Client: The target is a single-stranded DNA-binding protein from Prevotella sp.: MNNLTIIGRLGAEPVVRTTKETIFARISLGVNHKKDNVEETEWLEVILWNNLASVAQQYYHTGDKVYVKGHLSSSSYEDKEGVTHNVTQIVADDIEKLSTAKRNIQEQSK

The starting design is an 80-residue minibinder: GEEERREAFRRMLEQLGENAKSPTDYYFLLAYFLLNALEAGSRLEAEVVLDAFEKYAKENDDSTADPFRKFFDDIREELQ

Predicted structure:
């Protein structure tokens, strides 16, 4: 079974490419965790298509907190020196916006 | 040179296809590399990705390629 769920914040605006009938998007999610009492951010790449990509394009912005359900896609290759490189990405099956960064900051500061 | 970078990238994509866990995962990976190439303005990398898709999809004769094929075909047309 290859399923994952993550919650993170967009590090940038979604990168979107639209053709006649197809839309792909890539989002970069920052997931916070602590290591030795220091908060660190792990950056994860998520690929979206069609309906999910359209939702991200229209409604998601930098700093928004989002929930992603999907699976980990992994593969590998060897370079000329014989070193193995792993290539991974998250393929989204579902996405939801949990909060809007600017609205939450504004409300909190008041 | 350019031909050496093209061959290295092509071999990388071929190995990624051989080692991918499913055809669908590979198609998403190719879409990811295509988005990156287009962002970078690298026509060379974009064309290598498009060629890798056609070769893989033909060899696997897989109906799951159909929604990806429309996207890749449209991009190739836009590059001409």
């Amino acid at each position: 079974m290859n399923n994952l769920t993550i919650i993170g914040r967009l590090g940038a605006e979604p990168v979107v490419r639209t053709t006649k009938e197809t839309i792909f998007a890539r989002i970069s999610l920052g997931v916070n965790h602590k290591k030795d009492n220091v908060e660190e951010t792990e950056w994860l790449e998520v690929i979206l298509w069609n309906n999910l990509a359209s939702v991200a394009q229209q409604y998601y912005h930098t700093g928004d907190k989002v929930y992603v359900k999907g699976h980990l896609s992994s593969s590998s290759y060897e370079d000329k020196e014989g070193v193995t490189h792993n290539v991974t990405q998250i393929v989204a099956d579902d996405i939801e916006k949990l909060s809007t960064a600017k609205r939450n900051i504004q409300e909190q500061s008041k | 040179g350019e031909e050496e970078r093209r061959e290295a990238f092509r071999r990388m994509l071929e190995q990624l296809g051989e080692n991918a866990k499913s055809p669908t995962d590979y198609y998403f990976l190719l879409a990811y590399f295509l988005l990156n190439a287009l962002e970078a303005g690298s026509r060379l990398e974009a064309e290598v990705v498009l060629d890798a898709f056609e070769k893989y999809a033909k060899e696997n004769d897989d109906s799951t390629a159909d929604p990806f094929r429309k996207f890749f075909d449209d991009i190739r047309e836009e590059l001409q």

How does it sit on the target?

Consultant: Every structure and binding effect here is a model's prediction, and none is an experimental finding. The binder lays helices across the target's strands. In the middle, helix 2 sets Phe28 against target Phe24, Ile47, Trp49 and Val91, Tyr32 against target Arg26, Glu45 and Gln89, and Leu35 against target Arg17, Phe24, Ala25 and Arg26. On one side, helix 1 follows the target strand from Ser75 to Glu78. On the other, helix 4 meets the target loop around Thr19, and binder Glu78 forms a salt bridge with target Arg17.

Client: Call the best design so far the template. What does the first step, Phe28Asn in helix 2, do?

Consultant: Predicted affinity rises. Asn28 gives up the ring's contact with target Phe24, stays against Ile47 and Val91, and hydrogen-bonds to Trp49. Binder Ala31 also reaches that tryptophan, though hydrogen bonds to target His71 and Gln89 are lost. A small polar group may suit the exposed indole better than a ring does. Asn28 enters the template.

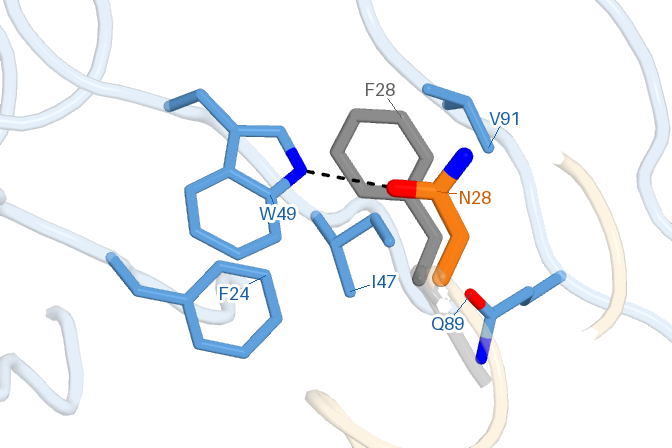
Phe28Asn, with the old side chain in gray, the new one in orange, and target Phe24, Ile47, Trp49, Gln89 and Val91 in blue. Each close-up shows one of several predicted models, with close polar atoms joined by dashes; the description keeps to bonds found in a majority of the models.

Client: What about Arg11Glu/Leu38Tyr?

Consultant: The pair is inferior by the score and is dropped. Position 11, in helix 1, has no lasting target contact with either charge, and Tyr38 in helix 2 rests on target Arg17 as leucine does. The contacts do not explain the loss.

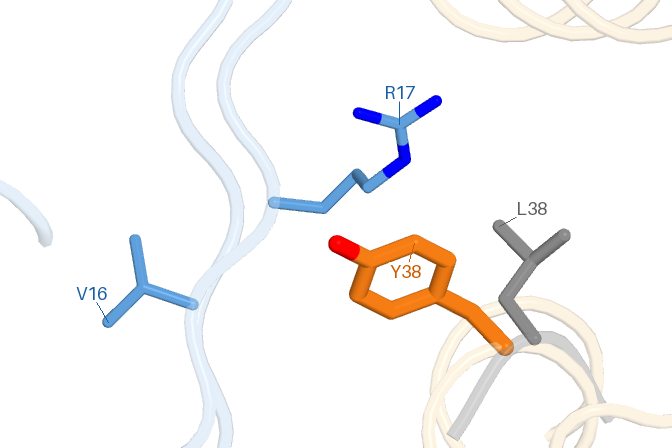
Leu38Tyr beside target Val16 and Arg17.

Client: How does Leu16Ile/Asp66Gly fare?

Consultant: Predicted affinity is about level, so the template stays. In helix 1, Ile16 keeps the backbone hydrogen bond to target Ser75 and the contact with Tyr77, but leaves Ser76 and Val87. Binder position 66, in helix 4, does not engage the target either way.

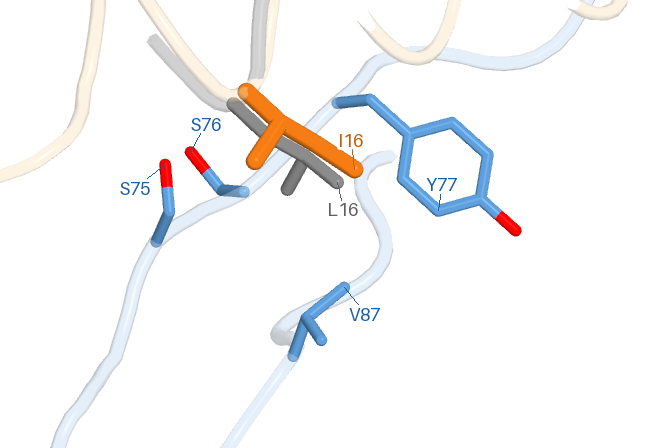
Leu16Ile with target Ser75, Ser76, Tyr77 and Val87.

Client: And Ala20Val/Leu29Phe?

Consultant: The modelled interaction gets stronger. Leu29 in helix 2 meets only target Gln89, whereas the broader Phe29 also covers target Ser73, Ser74, Ser75, Val87 and Thr88. In the binder's loop, Val20 loses alanine's backbone hydrogen bond to target Ser75 and only grazes that strand. The gain cannot be assigned to either change alone, and both join Asn28 in the template.

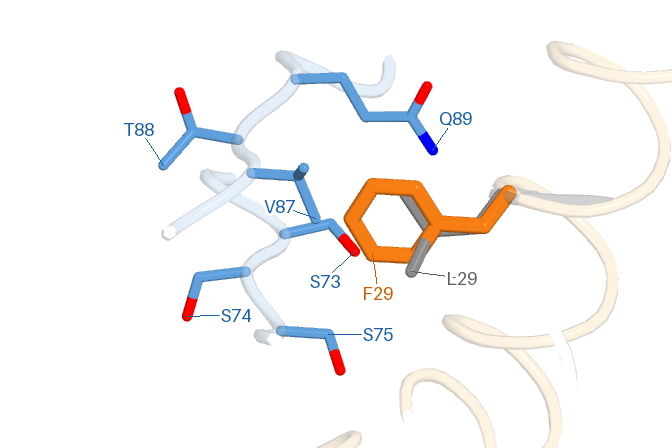
Leu29Phe against target Ser73 to Ser75 and Val87 to Gln89.

Client: What does Leu16Ile do by itself on this template?

Consultant: The score hardly separates the two, and Leu16 stays. Isoleucine trades contact with target Ser76 for Val87, while keeping Tyr77 and the hydrogen bond to Ser75. That bond uses the binder's backbone, which may be why either isomer serves.

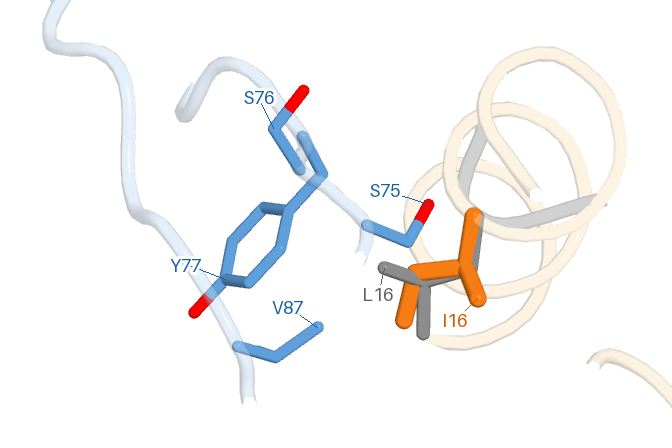
Leu16Ile near target Ser75, Ser76, Tyr77 and Val87.

Client: What comes of Met12Val/Phe71Tyr?

Consultant: Predicted affinity holds steady, and neither is kept. Val12 in helix 1, though shorter, still reaches target Tyr77. Tyr71 in helix 4 retains the ring's contacts with target Thr19, Thr22, Phe24 and Trp49 and adds Arg17, so there seems to be room for a hydroxyl.

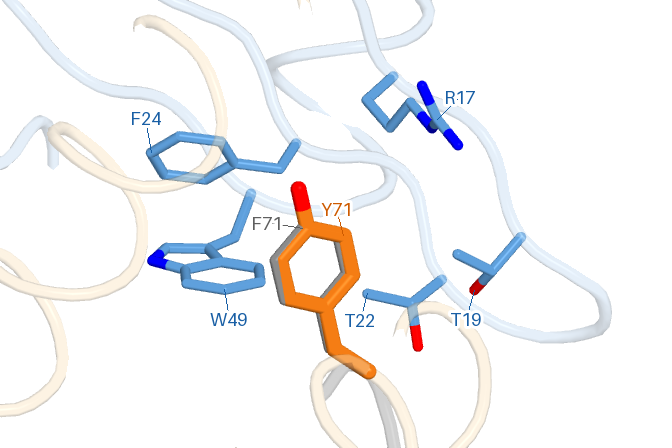
Phe71Tyr among target Arg17, Thr19, Thr22, Phe24 and Trp49.

Client: How about Leu35Lys/Phe71Tyr?

Consultant: Predicted affinity falls sharply, and the pair is discarded. The variant cannot be placed reliably on the target, so its contacts are unknown. In the template, Leu35 of helix 2 lies among target Val15, Arg17, Phe24, Ala25 and Arg26. Since Tyr71 is tolerated in the previous step, lysine is the likelier cause: it would bring a positive charge into a partly hydrophobic site flanked by arginines.

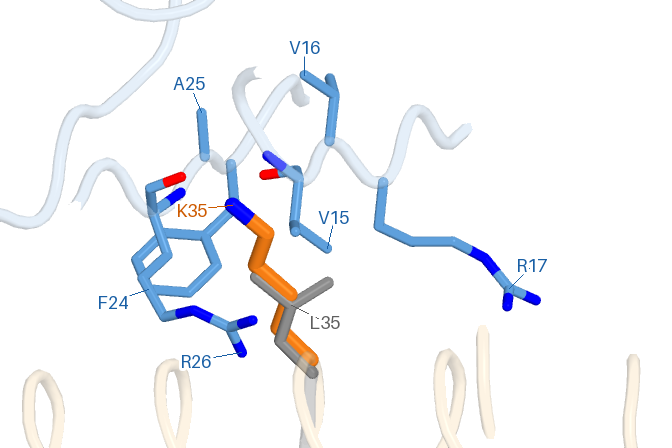
Leu35Lys, laid onto the earlier design's pose, with target Val15, Arg17, Phe24 and Arg26.

Client: What happens with Asn19Lys/Glu77Tyr?

Consultant: The modelled interaction is about as strong as before, leaving the template in place. Asn19 in helix 1 hydrogen-bonds to target Ser76, including its backbone, while Lys19 merely brushes that strand. In helix 4, binder Tyr77 loses glutamate's faint contact with target Lys20. Those polar contacts appear dispensable here.

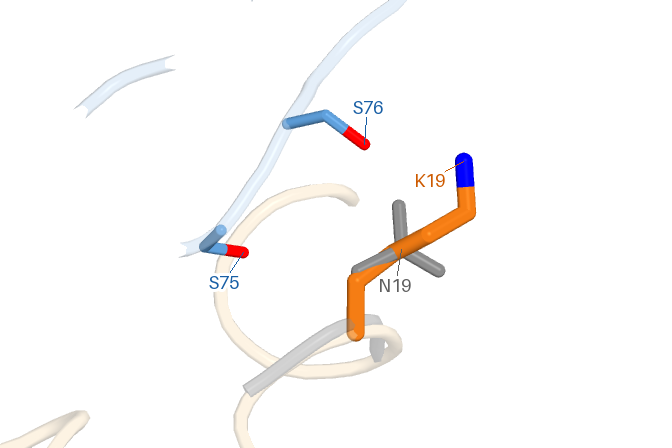
Asn19Lys next to target Ser75 and Ser76.

Client: And Phe29Met/Leu35Phe, both in helix 2?

Consultant: Predicted affinity is lower, so neither carries forward. Met29 keeps target Ser73 to Ser75 and Val87 but loses Thr88 and Gln89. Phe35 loses target Ala25, and binder Tyr32 parts from target Arg26. A rigid ring may fit position 35 less well than leucine, though this step does not separate the changes.

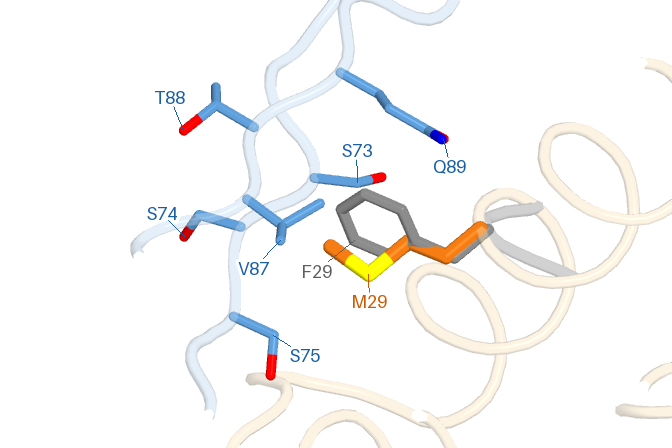
Phe29Met with target Ser73 to Ser75 and Val87 to Gln89.

Client: Where does Leu38Ile/Glu77Leu land?

Consultant: Roughly even by the score, and the template is unchanged. Ile38 leans on target Arg17 as leucine does, and binder Leu77 drops the light touch on target Lys20. Again, the binder seems not to need an acid at 77.

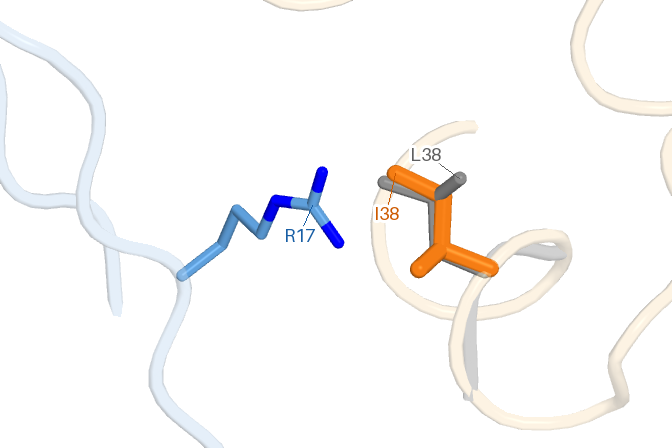
Leu38Ile beside target Arg17.

Client: What is the effect of Gln15Asn/Tyr32Trp?

Consultant: Predicted affinity scarcely moves, and the pair is not adopted. Asn15 in helix 1 preserves glutamine's contact with target Tyr77 and its hydrogen bond to the backbone of target Glu78. Trp32 in helix 2 stays on target Arg26 and hydrogen-bonds to Glu45, but leaves Ile47. The gains and losses may offset each other.

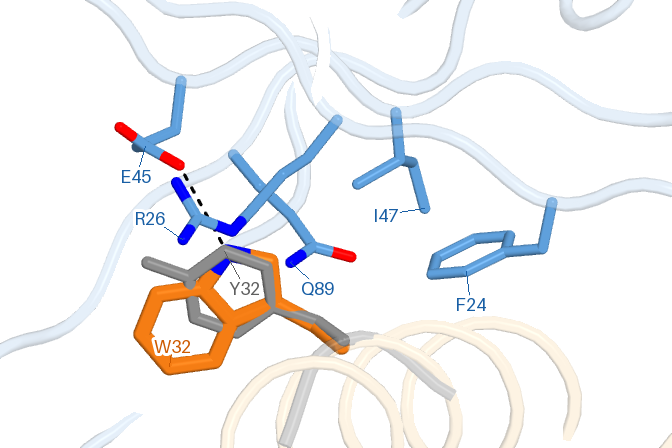
Tyr32Trp among target Phe24, Arg26, Glu45, Ile47 and Gln89.

Client: What about the single change Ala31Met?

Consultant: The modelled interaction gets much weaker, so alanine stays. Both side chains, in helix 2, touch target Phe24 and Trp49. With methionine, however, binder Asn28 loses target Ile47 and binder Phe71 loses target Trp49, although each picks up a contact elsewhere. The likely reading is that a methyl group lets the helix sit close to the aromatic rings, while a long side chain disturbs the surrounding fit.

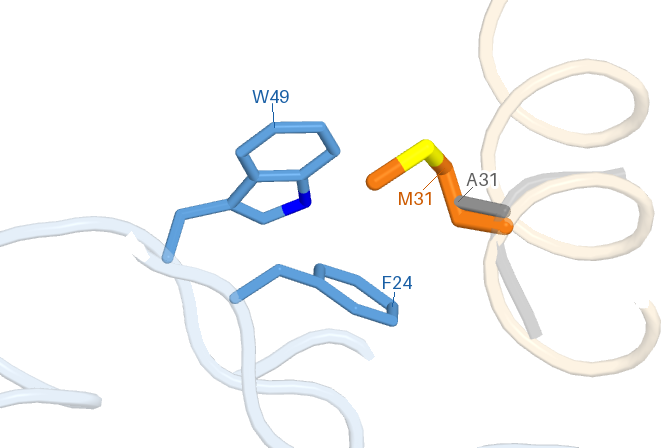
Ala31Met facing target Phe24 and Trp49.

Client: How does Gln15Val/Leu35Tyr compare?

Consultant: It is inferior to the template by the score and is set aside. The binder's new valine only skims the target and lacks glutamine's hydrogen bond to the backbone of target Glu78. Tyr35 keeps target Val15, Arg17 and Phe24 but loses Ala25 and Arg26. That is consistent with a poor fit for rings at 35, but either change could contribute.

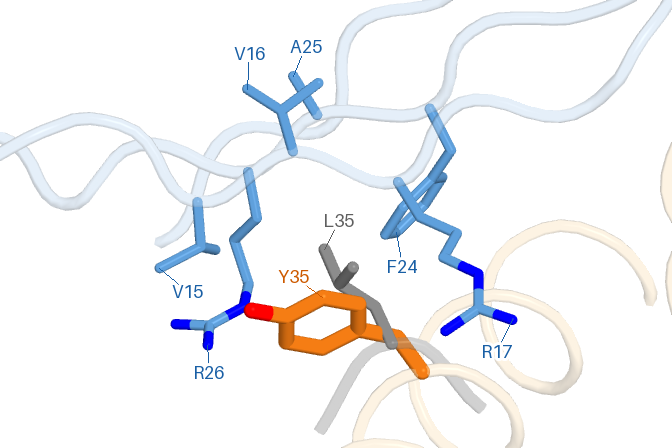
Leu35Tyr with target Val15 to Arg17 and Phe24 to Arg26.

Client: And Lys70Leu in helix 4?

Consultant: Predicted affinity is much the same, and Lys70 remains. Either side chain lies against Glu21 in the target's loop. The lysine forms no salt bridge there, which may be why its charge is not missed. Binder Asp74 gains a hydrogen bond to that glutamate's backbone, without evident benefit.

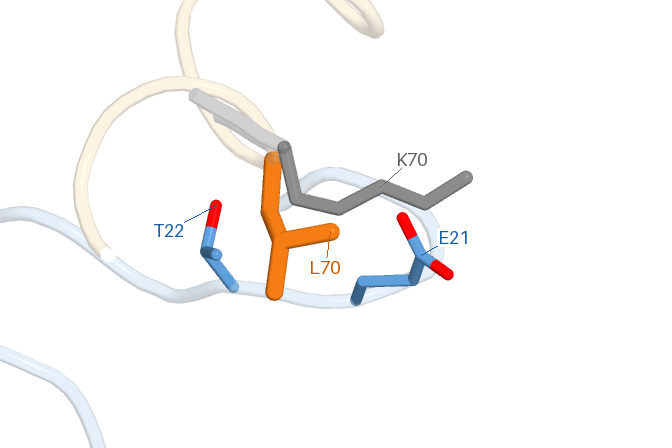
Lys70Leu near target Glu21 and Thr22.

Client: What follows from Asp25Ser/Asn28Tyr in helix 2?

Consultant: Predicted affinity is far lower, and the template stands. Ser25 hydrogen-bonds to target Ser73 in place of aspartate's bond to His71. Tyr28 still meets target Ile47 and Val91 but loses the hydrogen bond to Trp49. Together with the first step, this suggests that position 28 prefers asparagine to a bulky ring, although Ser25 may share the blame.

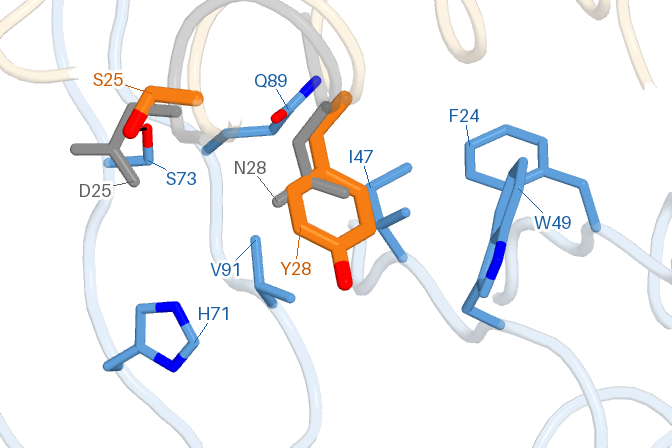
Asn28Tyr and Asp25Ser with target Ile47, Trp49, His71, Ser73 and Val91.

Client: What does Phe29Leu/Leu35Phe give?

Consultant: A weaker modelled interaction, so both are left out. Of the ring's contacts, Leu29 retains only target Gln89, and Phe35 again misses target Ala25. Binder Leu16 and Phe33 gain contact with target Val87, apparently without making up the difference. Phe35 is suspect once more, but it is not isolated.

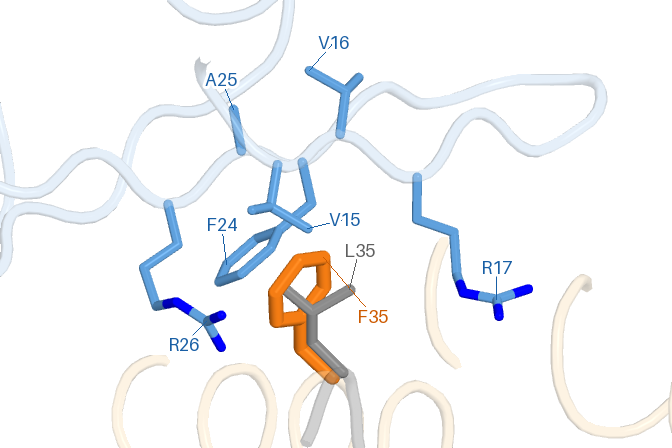
Leu35Phe among target Val15 to Arg17 and Phe24 to Arg26.

Client: How about Gln15Leu/Glu77Thr?

Consultant: The score puts it on a par with the template, which stays. Leu15 keeps contact with target Tyr77, but its side chain cannot hydrogen-bond to the backbone of target Glu78. Binder Thr77 has no stable partner on the target. The lost bond seems to matter little, which points toward Tyr35 in the earlier Gln15Val/Leu35Tyr step.

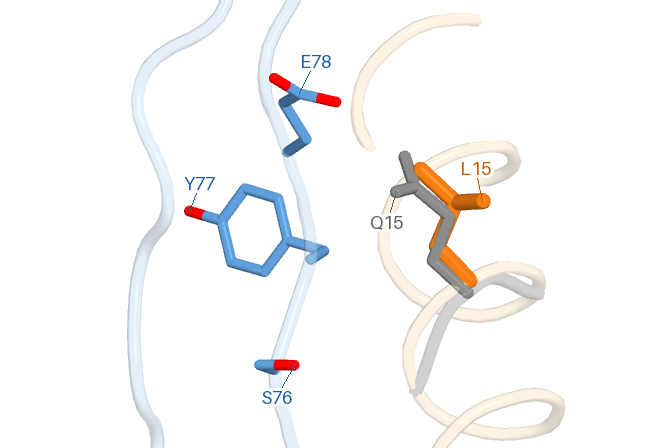
Gln15Leu alongside target Ser76, Tyr77 and Glu78.

Client: And Asp25Asn alone?

Consultant: Predicted affinity shows no real shift, and Asp25 is retained. The neutral amide stays against target Ser73 and loses the hydrogen bond to His71. Losing that bond is therefore unlikely, by itself, to explain the large drop with Asp25Ser/Asn28Tyr.

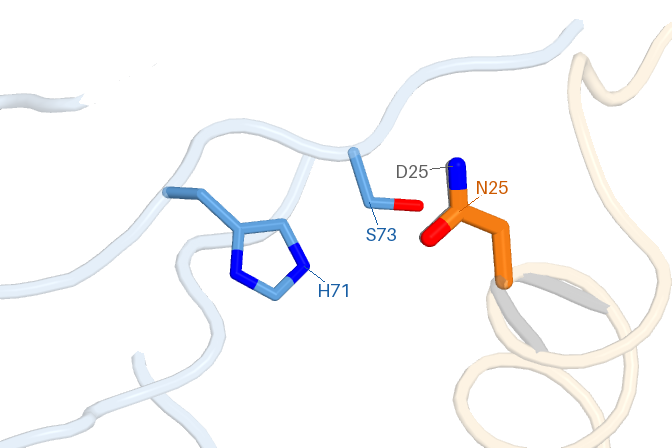
Asp25Asn beside target His71 and Ser73.

Client: What does Phe29Ile do?

Consultant: The modelled interaction is essentially unchanged, and Phe29 stays. Ile29 touches only target Ser74, a much smaller footprint than the ring's. Other binder residues may compensate: Leu16 reaches target Val87, Tyr32 reaches target Gln89, and the backbone of Asp25 hydrogen-bonds to target Ser73. The ring's broad coverage is evidently not essential.

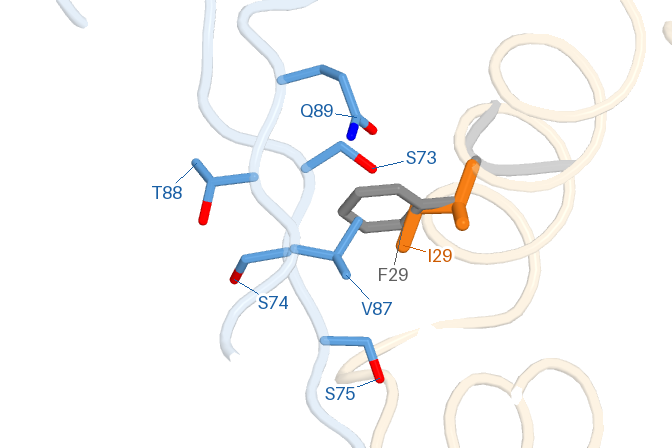
Phe29Ile with target Ser73 to Ser75 and Val87 to Gln89.

Client: Which design is best overall?

Consultant: The template carrying Ala20Val/Phe28Asn/Leu29Phe. It is superior to the start by the score, and its interface is predicted with confidence. Its sequence is: GEEERREAFRRMLEQLGENVKSPTDYYNFLAYFLLNALEAGSRLEAEVVLDAFEKYAKENDDSTADPFRKFFDDIREELQ

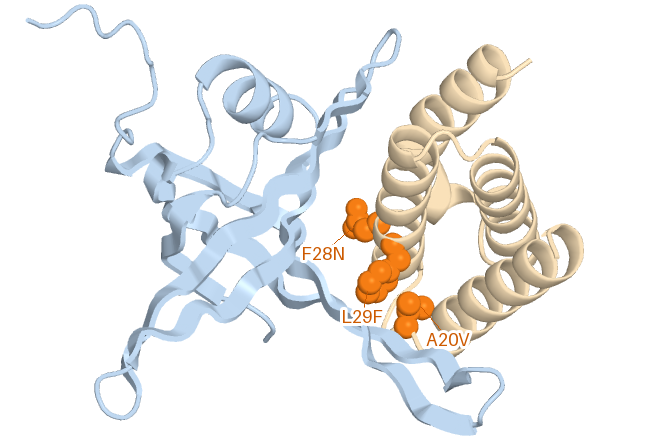
The whole final complex, with the target in pale blue, the binder in pale orange and the side chains changed by Ala20Val/Phe28Asn/Leu29Phe as orange spheres.

Client: So what does this target want from a binder?

Consultant: The predictions favor a helix 2 that fits closely against the strands. That means asparagine at binder position 28, hydrogen-bonding to target Trp49; a small alanine at 31, against target Phe24 and Trp49; and leucine at 35, between target Arg17 and Arg26. The support for 28 and 31 includes single changes, while that for 35 comes only from pairs. At 29, phenylalanine is favored in combination with Val20, and isoleucine does about as well.

Around that center, the predictions accept tyrosine or tryptophan at binder position 32, phenylalanine or tyrosine at 71, and leucine or isoleucine at 16 and 38. Positions 12, 15, 19, 25, 70 and 77 each tolerate at least one substitution, sometimes at the cost of a hydrogen bond, so the number of contacts alone is a poor guide.

They disfavor a long side chain like methionine at 31, an aromatic ring at 28, and probably lysine or a ring at 35. Arg11Glu/Leu38Tyr is also disfavored, for reasons that are unclear. Predicted affinity appears to depend most on side-chain size and chemistry where the binder crosses target Phe24 and Trp49.